# Reading a minibinder's interface with CD94

The target is CD94, a natural killer cell antigen, here from Cryptodira, a group of turtles. The sequence may cover just one domain.

Target sequence: CPENWFPHGEKCYHFSTETRSWLESQKACCSSGSRLLLIENKEELVEQDFISPLAHSHWIGLSRDRTDKPWMWGNGTAFSTDHSLTGLQKGYMDGDCAFIIGGDLTSGPCNDAKRYICEQLVL

Starting 64-residue minibinder: SITEAEIQQMPKTTRKIVRIRIELYDQYERLLEERGEDDEDAREQAAFYKEQIEKAREEWKASQ

Predicted structure:
Amino acid sequence: CPENWFPHGEKCYHFSTETRSWLESQKACCSSGSRLLLIENKEELVEQDFISPLAHSHWIGLSRDRTDKPWMWGNGTAFSTDHSLTGLQKGYMDGDCAFIIGGDLTSGPCNDAKRYICEQLVL
Amino acid sequence: SITEAEIQQMPKTTRKIVRIRIELYDQYERLLEERGEDDEDAREQAAFYKEQIEKAREEWKASQ
Repeated sequence: CPENWFPHGEKCYHFSTETRSWLESQKACCSSGSRLLLIENKEELVEQDFISPLAHSHWIGLSRDRTDKPWMWGNGTAFSTDHSLTGLQKGYMDGDCAFIIGGDLTSGPCNDAKRYICEQLVL
Repeated sequence: SITEAEIQQMPKTTRKIVRIRIELYDQYERLLEERGEDDEDAREQAAFYKEQIEKAREEWKASQ
């Protein structure tokens, strides 16, 4: 893994110390050859057992175009698992971008400055 | 403060998480030294990782 990235499974993870909007966080990950964290729709106990205890108010790669649109991961997959990461507040008018706090997914305004998590494959 | 000896006694997965929390805590502490003490978000993050390190230590000791 790159310097200051943490290996886990087949991926490397970066927990930023700087804060950025959701979109700027996505661009920052892309600039490093990575992407905002994706949590797959299958039970990924390894990622949840690793990410959940380390994340505290971090943007991840889950967003929606509008309040009435489905939540979508950065790879185009729709959010469909409710039992692994619960707490995502549906219908909130203030938040179309997702972040992790307290081991839960929740939403907030995409222009809020938060830390973020990037992921990439181990080379 | 947790010691290297205490960390080495923990299960492999727990040990890995604790070491990463320590590194993230240290990153935020360095950031606070560079920017001064006005960065509330960095202070909150440092406190979060410090608290989680101590909880892991206490849970491990209680399980022995």

The target's site combines a hydrophobic surface (Phe6, Phe15, Phe50, Pro53 and Leu54) with polar neighbors, including His8, Thr17, Asp49, His56 and Arg115. The binder covers it with its second and third helices.

All structures and outcomes here come from computation, not measurement. Each mutant is built on and compared with the template, the best design so far.

## Arg21 to Ile, Tyr49 to Ala

Binder Arg21, in helix 2, hydrogen-bonds to the backbone of target Pro53. Binder Tyr49, in helix 3, does likewise with target Leu54 and packs against it. What happens when both become nonpolar?

Prediction: The mutant scores below the template. Ile21 packs against target Leu54, while Ala49 makes no lasting contact. Losing both backbone bonds probably outweighs the new packing.

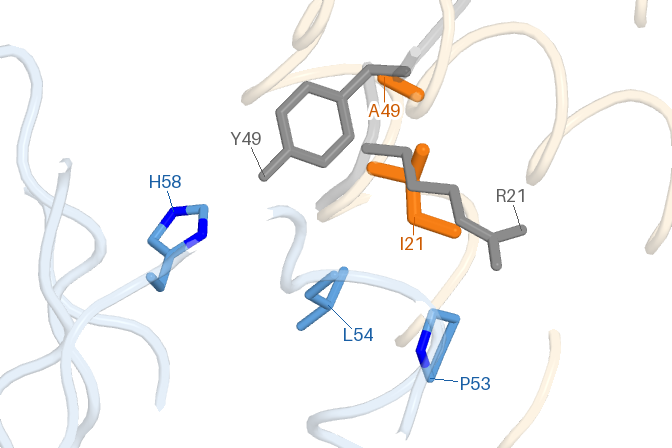
Arg21 to Ile and Tyr49 to Ala near target Pro53 and Leu54, with old side chains gray, new ones orange and target residues blue. Only one of the repeated predictions is pictured each time, with dashes for its possible hydrogen bonds; the text counts only contacts that most of the models share.

## Ile17 to Lys

Binder Ile17, in helix 2, rests on target Phe50, Pro53 and Leu54. How does a long, charged side chain fare here?

Prediction: The modelled interface deteriorates. Lys17 hydrogen-bonds to the backbone of target Asp49 but gives up Pro53. This oily patch seems to prefer isoleucine's compact hydrocarbon.

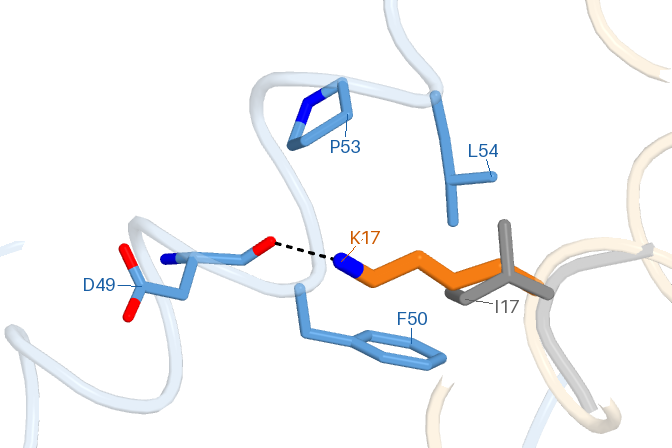
Ile17 to Lys beside target Asp49, Phe50, Pro53 and Leu54.

## Ile17 to Trp, Arg21 to Val, Tyr28 to Met, Asp41 to Ala

Alongside Ile17 and Arg21, this mutant changes binder Tyr28, which hydrogen-bonds to the backbone of target Ser16 and packs against Thr17 and Arg115. Binder Asp41 only grazes target Thr19 and Arg115. What does a more hydrophobic face do?

Prediction: It comes out behind. Trp17 keeps isoleucine's partners, but binder positions 21, 28, 45 and 49 all lose their hydrogen bonds to the target backbone, a plausible cause.

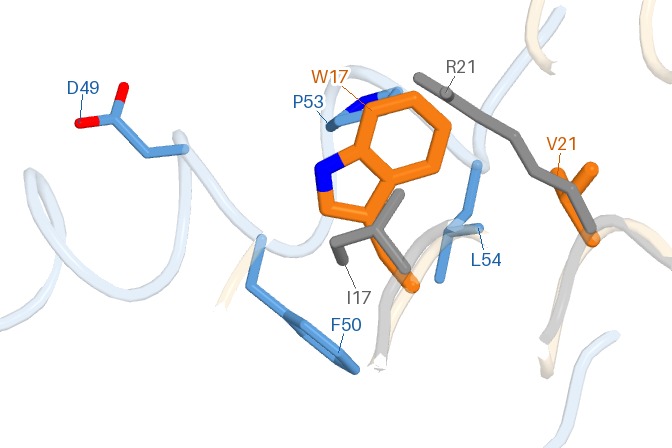
Ile17 to Trp and Arg21 to Val near target Phe50, Pro53 and Leu54.

## Ile17 to Phe, Glu23 to Asp, Gln45 to Met, Phe48 to Val

Besides Ile17, helix 2 offers Glu23, which touches target Phe6. In helix 3, Gln45 and Phe48 lie against target His56; Gln45 also bonds to its backbone and touches Arg115. How does this set compare?

Prediction: The effect is negative. Neither Phe17 nor Val48 holds a steady contact, and Met45 keeps only its packing on target His56. These losses may share the blame.

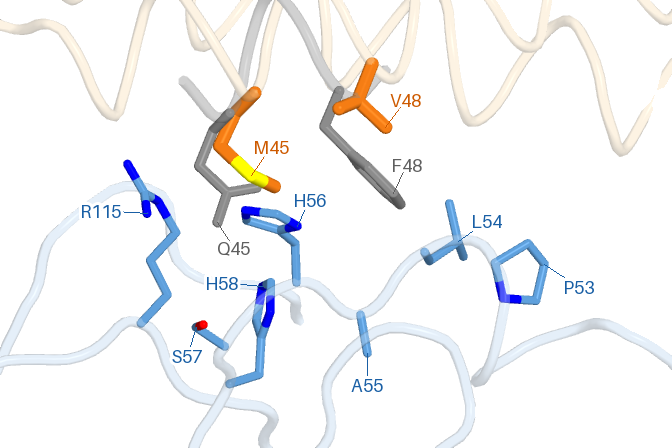
Gln45 to Met and Phe48 to Val near target His56 and Arg115.

## Tyr28 to Phe, Gln45 to Glu

Binder Tyr28 and Gln45 bond to the backbone of target Ser16 and His56, respectively. What follows from removing a hydroxyl and adding a negative charge?

Prediction: The pair is harmless, scoring about level with the template, which stays. Phe28 loses the hydrogen bond but still packs against target Thr17 and Arg115, and Glu45 hydrogen-bonds to target His56. The ring may matter more than its hydroxyl.

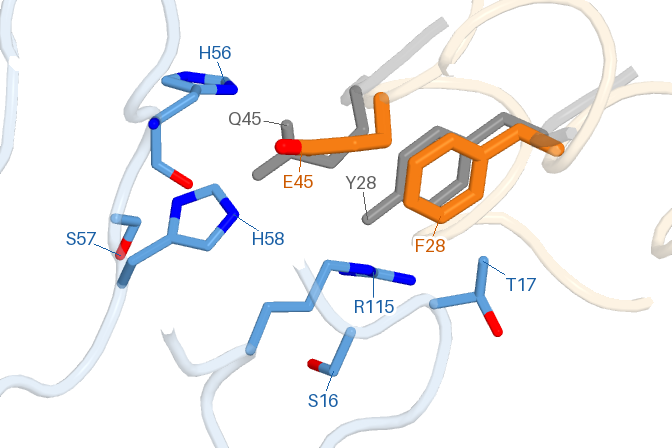
Tyr28 to Phe and Gln45 to Glu near target Ser16, Thr17, His56 and Arg115.

## Ile17 to Thr, Glu23 to Tyr, Asp41 to Tyr, Phe48 to Met

Binder Ile17 sits on the hydrophobic patch, Glu23 on target Phe6, Asp41 near target Arg115, and Phe48 on target His56. What if aromatic bulk moves among these positions?

Prediction: The mutant scores far below the template. The binder cannot be placed reliably, so no contacts are available to explain why.

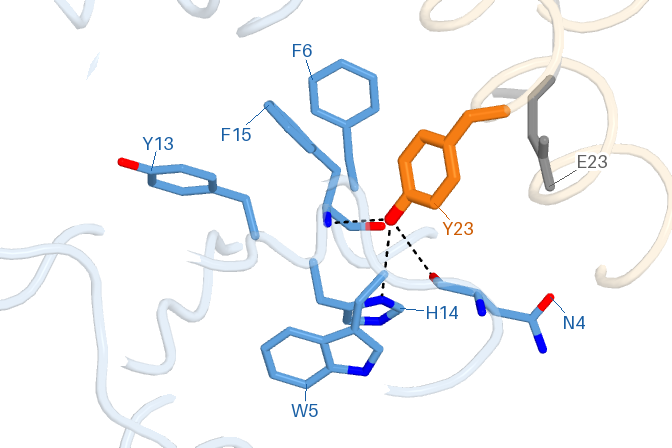
Glu23 to Tyr near target Asn4, Phe6 and Phe15.

## Ala42 to Leu

Binder Ala42, in helix 3, has no steady contact with the target. Does a larger side chain here matter?

Prediction: The modelled interface improves, and this mutant becomes the template. Leu42 only brushes target Thr17 and Arg115, but binder Leu31 now packs against that threonine. Leucine may fill out the edge of the interface and help seat its neighbors.

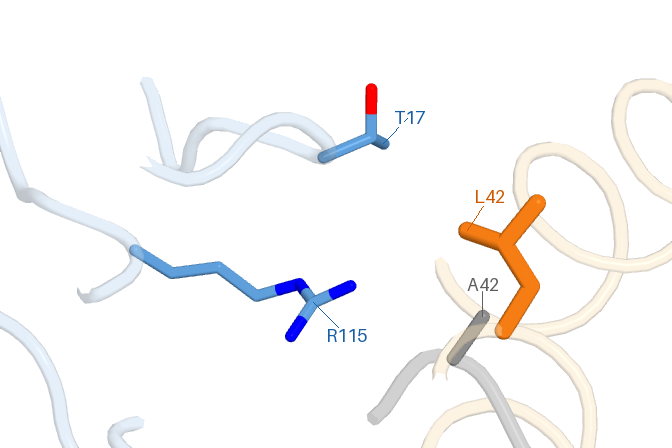
Ala42 to Leu beside target Thr17 and Arg115.

## Ile17 to Val, Phe48 to His

Binder Ile17 covers target Phe50, Pro53 and Leu54, while Phe48 leans on target His56. What do similar but smaller shapes do?

Prediction: The effect is strongly negative. Val17 reaches only target Leu54, although His48 still touches target His56. Thinner coverage of the patch is a likely cause, but the more polar ring may contribute.

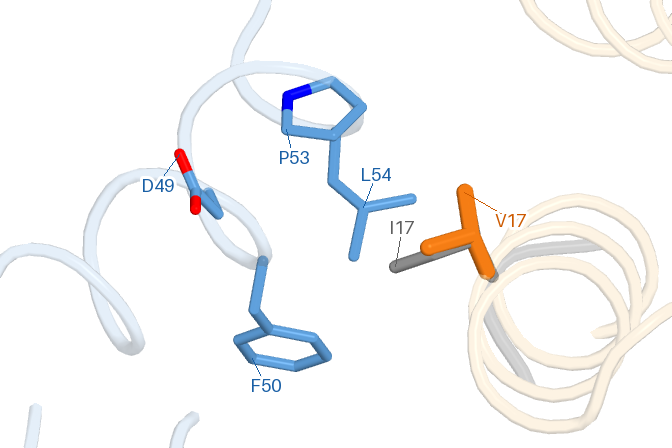
Ile17 to Val near target Phe50, Pro53 and Leu54.

## Ile20 to Ala, Gln45 to Glu

Binder Ile20, in helix 2, nestles among target Phe6, Phe50 and Leu54. In this template, Gln45 just packs against target Arg115. What happens when one shrinks and the other gains a charge?

Prediction: There is little change, and the template stays. Ala20 keeps the same partners, suggesting that the helix lies close to the target here. Glu45 forms a salt bridge with target Arg115 and a hydrogen bond with His56, which could mask a cost of trimming.

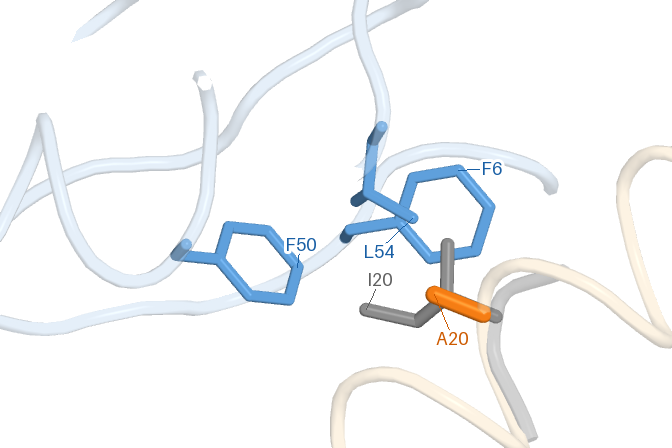
Ile20 to Ala among target Phe6, Phe50 and Leu54.

## Lys16 to Ala, Ile20 to Ala

Binder Lys16 hydrogen-bonds to target His8 and the backbone of Pro7, one helical turn from the hydrophobic contacts of Ile20. How do two alanines compare?

Prediction: They come out roughly even, leaving the template in place. Ala16 trades the hydrogen bonds for packing on target Phe50, and Ala20 again keeps its partners. Lysine's bonds appear dispensable here, perhaps because water competes for them.

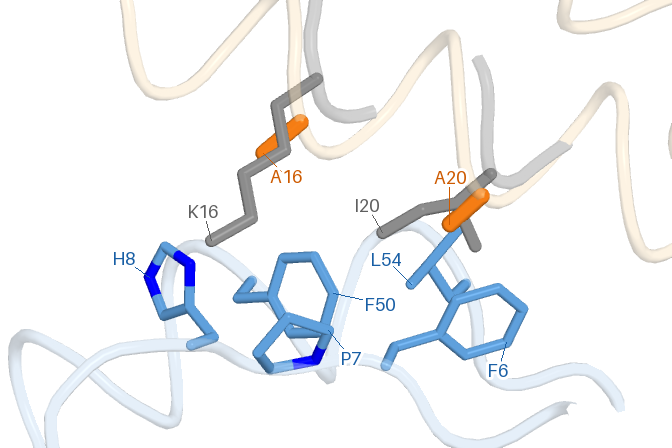
Lys16 to Ala and Ile20 to Ala near target Phe6, Pro7, His8 and Phe50.

## Glu23 to Ser, Tyr28 to Phe, Gln45 to Glu, Glu51 to Arg

Binder Glu23 touches target Phe6, and Glu51 has no steady partner. Tyr28 now bonds to target Arg115 as well as Ser16, and Gln45 rests against that arginine. How does the earlier pair fare in this company?

Prediction: The mutant comes out ahead, and all four mutations enter the template. Glu45 pairs with target Arg115 and hydrogen-bonds to His56. Ser23 and Phe28 retain their packing, Arg51 stays clear, and binder Gln27 gains target Asn4. Charge pairing may help, but Glu45 also appears in level-scoring mutants, so it cannot take sole credit.

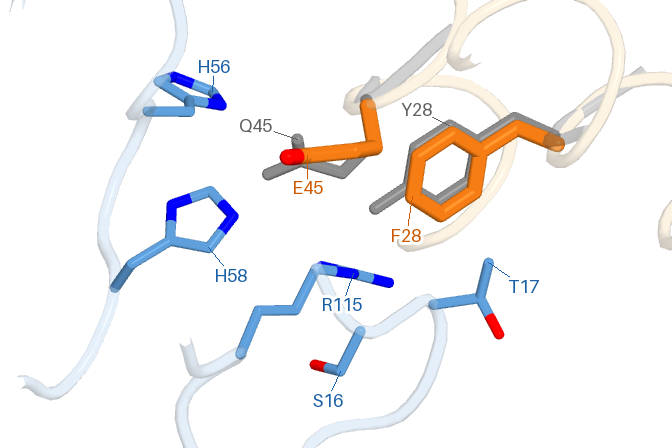
Tyr28 to Phe and Gln45 to Glu near target Thr17, His56 and Arg115.

## Lys16 to Gly, Arg21 to Pro, Arg30 to Lys, Tyr49 to Phe

Binder Lys16, Arg21 and Tyr49 bond to the backbone of target Pro7, Pro53 and Leu54, respectively, while Arg30 has no steady contact. What does this combination do?

Prediction: The modelled interface deteriorates sharply. All those bonds vanish, and binder Ile17 loses target Pro53 and Leu54. Glycine and proline both tend to destabilize helices, so helix 2 may suffer too.

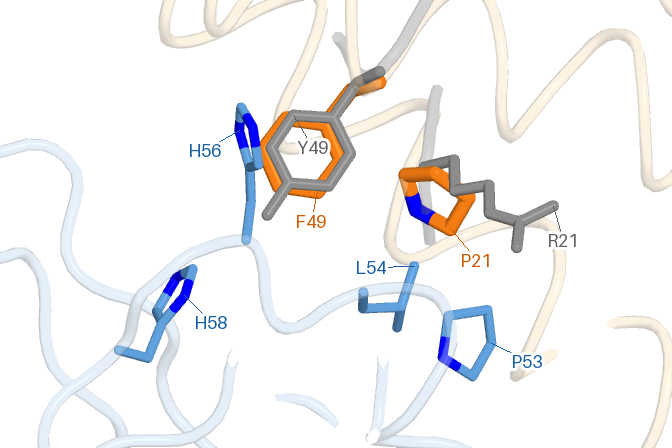
Arg21 to Pro and Tyr49 to Phe near target Pro53 and Leu54.

## Ser23 to Glu, Leu24 to Phe, Glu45 to Ile, Phe48 to Leu

Binder Ser23 touches target Phe6, and Leu24 spans Phe6 and Phe15. Binder Glu45 engages target His56 and Arg115, with Phe48 also against His56. What comes of changing both helices?

Prediction: The mutant falls far behind, with no dependable placement. Isoleucine cannot form the salt bridge and Phe24 might crowd the target, but both explanations are conjecture.

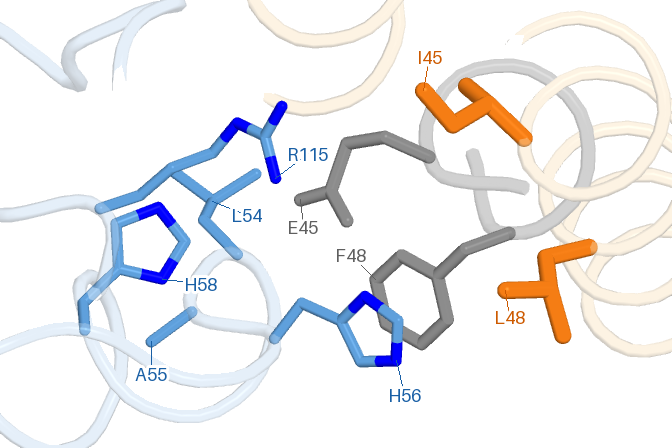
Glu45 to Ile and Phe48 to Leu, laid onto the earlier design's pose, near target His56 and Arg115.

## Thr13 to Leu, Arg43 to Gln

Neither binder Thr13, in helix 2, nor Arg43, in helix 3, contacts the target steadily. What might changing them do?

Prediction: The pair is helpful, and both mutations join the template. Leu13 packs against target Asp49, and binder Phe48 gains target Ala55. Leucine plausibly extends the contact surface, though an indirect effect of Gln43, which has no steady partner, remains possible.

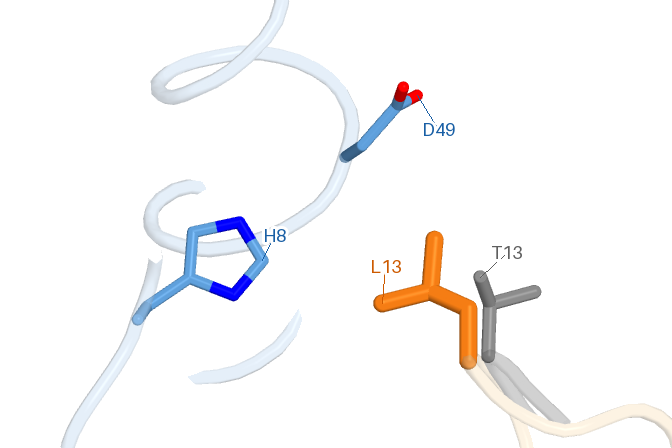
Thr13 to Leu near target His8 and Asp49.

## Ile20 to Leu, Ser23 to Met, Phe48 to Gln, Tyr49 to Thr

Binder Ile20 and Ser23 share target Phe6. Binder Phe48 covers target Ala55 and His56, and Tyr49 bonds to the backbone of target Leu54. How does the interface respond to all four mutations?

Prediction: The effect is heavily negative, and the binder's position becomes uncertain. Removing two adjacent aromatic residues may matter, but no single cause can be identified.

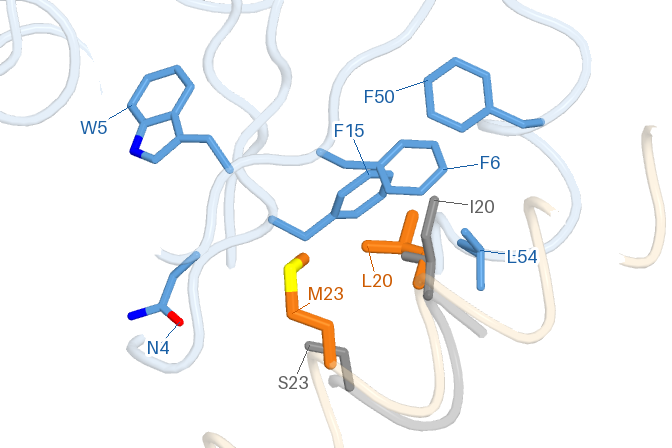
Ile20 to Leu and Ser23 to Met near target Phe6, Phe15, Phe50 and Leu54.

## Ile20 to Tyr

Binder Ile20 lies among target Phe6, Phe50 and Leu54. How does an aromatic ring fare among these neighbors?

Prediction: This mutation alone is very harmful, leaving no trustworthy model of the complex. Since alanine is tolerated here, the space is probably too tight for tyrosine and its polar hydroxyl.

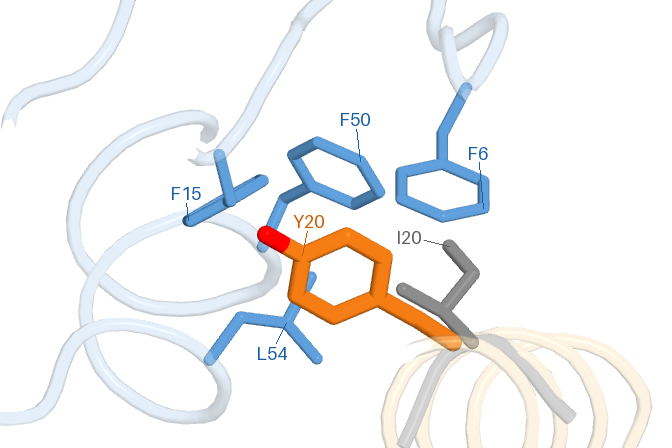
Ile20 to Tyr, laid onto the earlier design's pose, among target Phe6, Phe15, Phe50 and Leu54.

## Leu13 to Arg, Leu42 to Gln

Binder Leu13 packs against target Asp49, and Leu42 brushes target Thr17 and Arg115. What do polar side chains make of these polar neighbors?

Prediction: The mutant scores below the template. Arg13 and Gln42 hydrogen-bond to the backbone of target Asp49 and Thr17, respectively, but no salt bridge appears. Exposed hydrogen bonds may be worth less than leucine's nonpolar bulk.

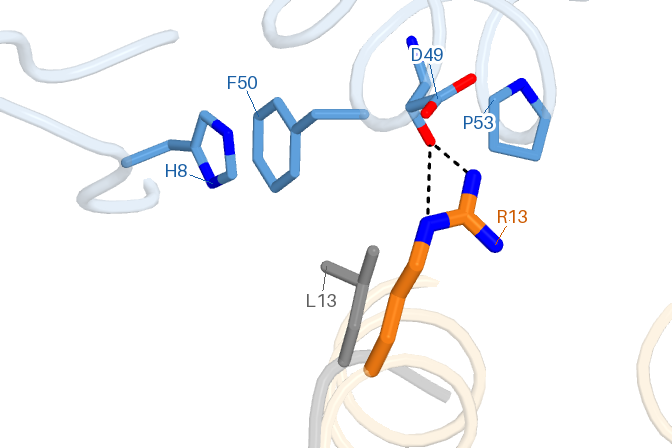
Leu13 to Arg near target His8, Asp49 and Phe50.

## What CD94 wants from a binder

The best design carries Thr13 to Leu, Glu23 to Ser, Tyr28 to Phe, Ala42 to Leu, Arg43 to Gln, Gln45 to Glu and Glu51 to Arg. It scores far above the start, with a confidently predicted interface.

Final sequence: SITEAEIQQMPKLTRKIVRIRISLYDQFERLLEERGEDDEDLQEEAAFYKRQIEKAREEWKASQ

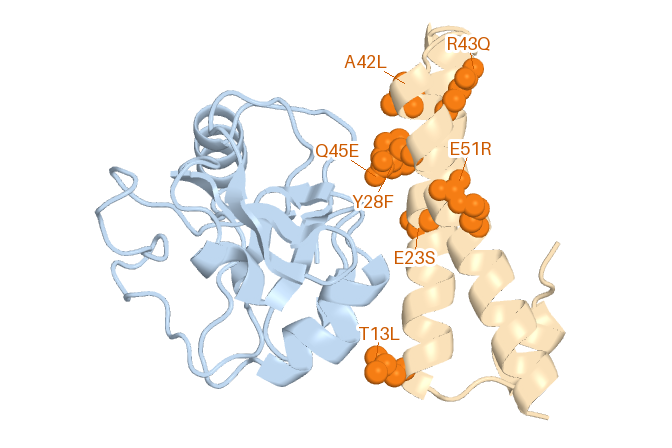
The final complex, with the target pale blue, the binder pale orange and side chains that differ from the start as orange spheres.

The predictions favor compact hydrophobic side chains at binder positions 17, 20 and 24, covering target Phe6, Phe15, Phe50 and Leu54. Every mutant replacing Ile17 falls behind, while position 20 tolerates alanine. They also favor keeping binder Arg21 and Tyr49 bonded to the target backbone, and Phe48 against target His56, although these three are only ever changed alongside other residues.

Around that center, the favored design has leucines at binder positions 13 and 42, an aromatic ring at 28, and acidic Asp41 and Glu45, both forming salt bridges with target Arg115. The predictions argue against tyrosine at position 20, lysine at 17, glycine and proline together within helix 2, and trading the two edge leucines for polar side chains merely to add hydrogen bonds.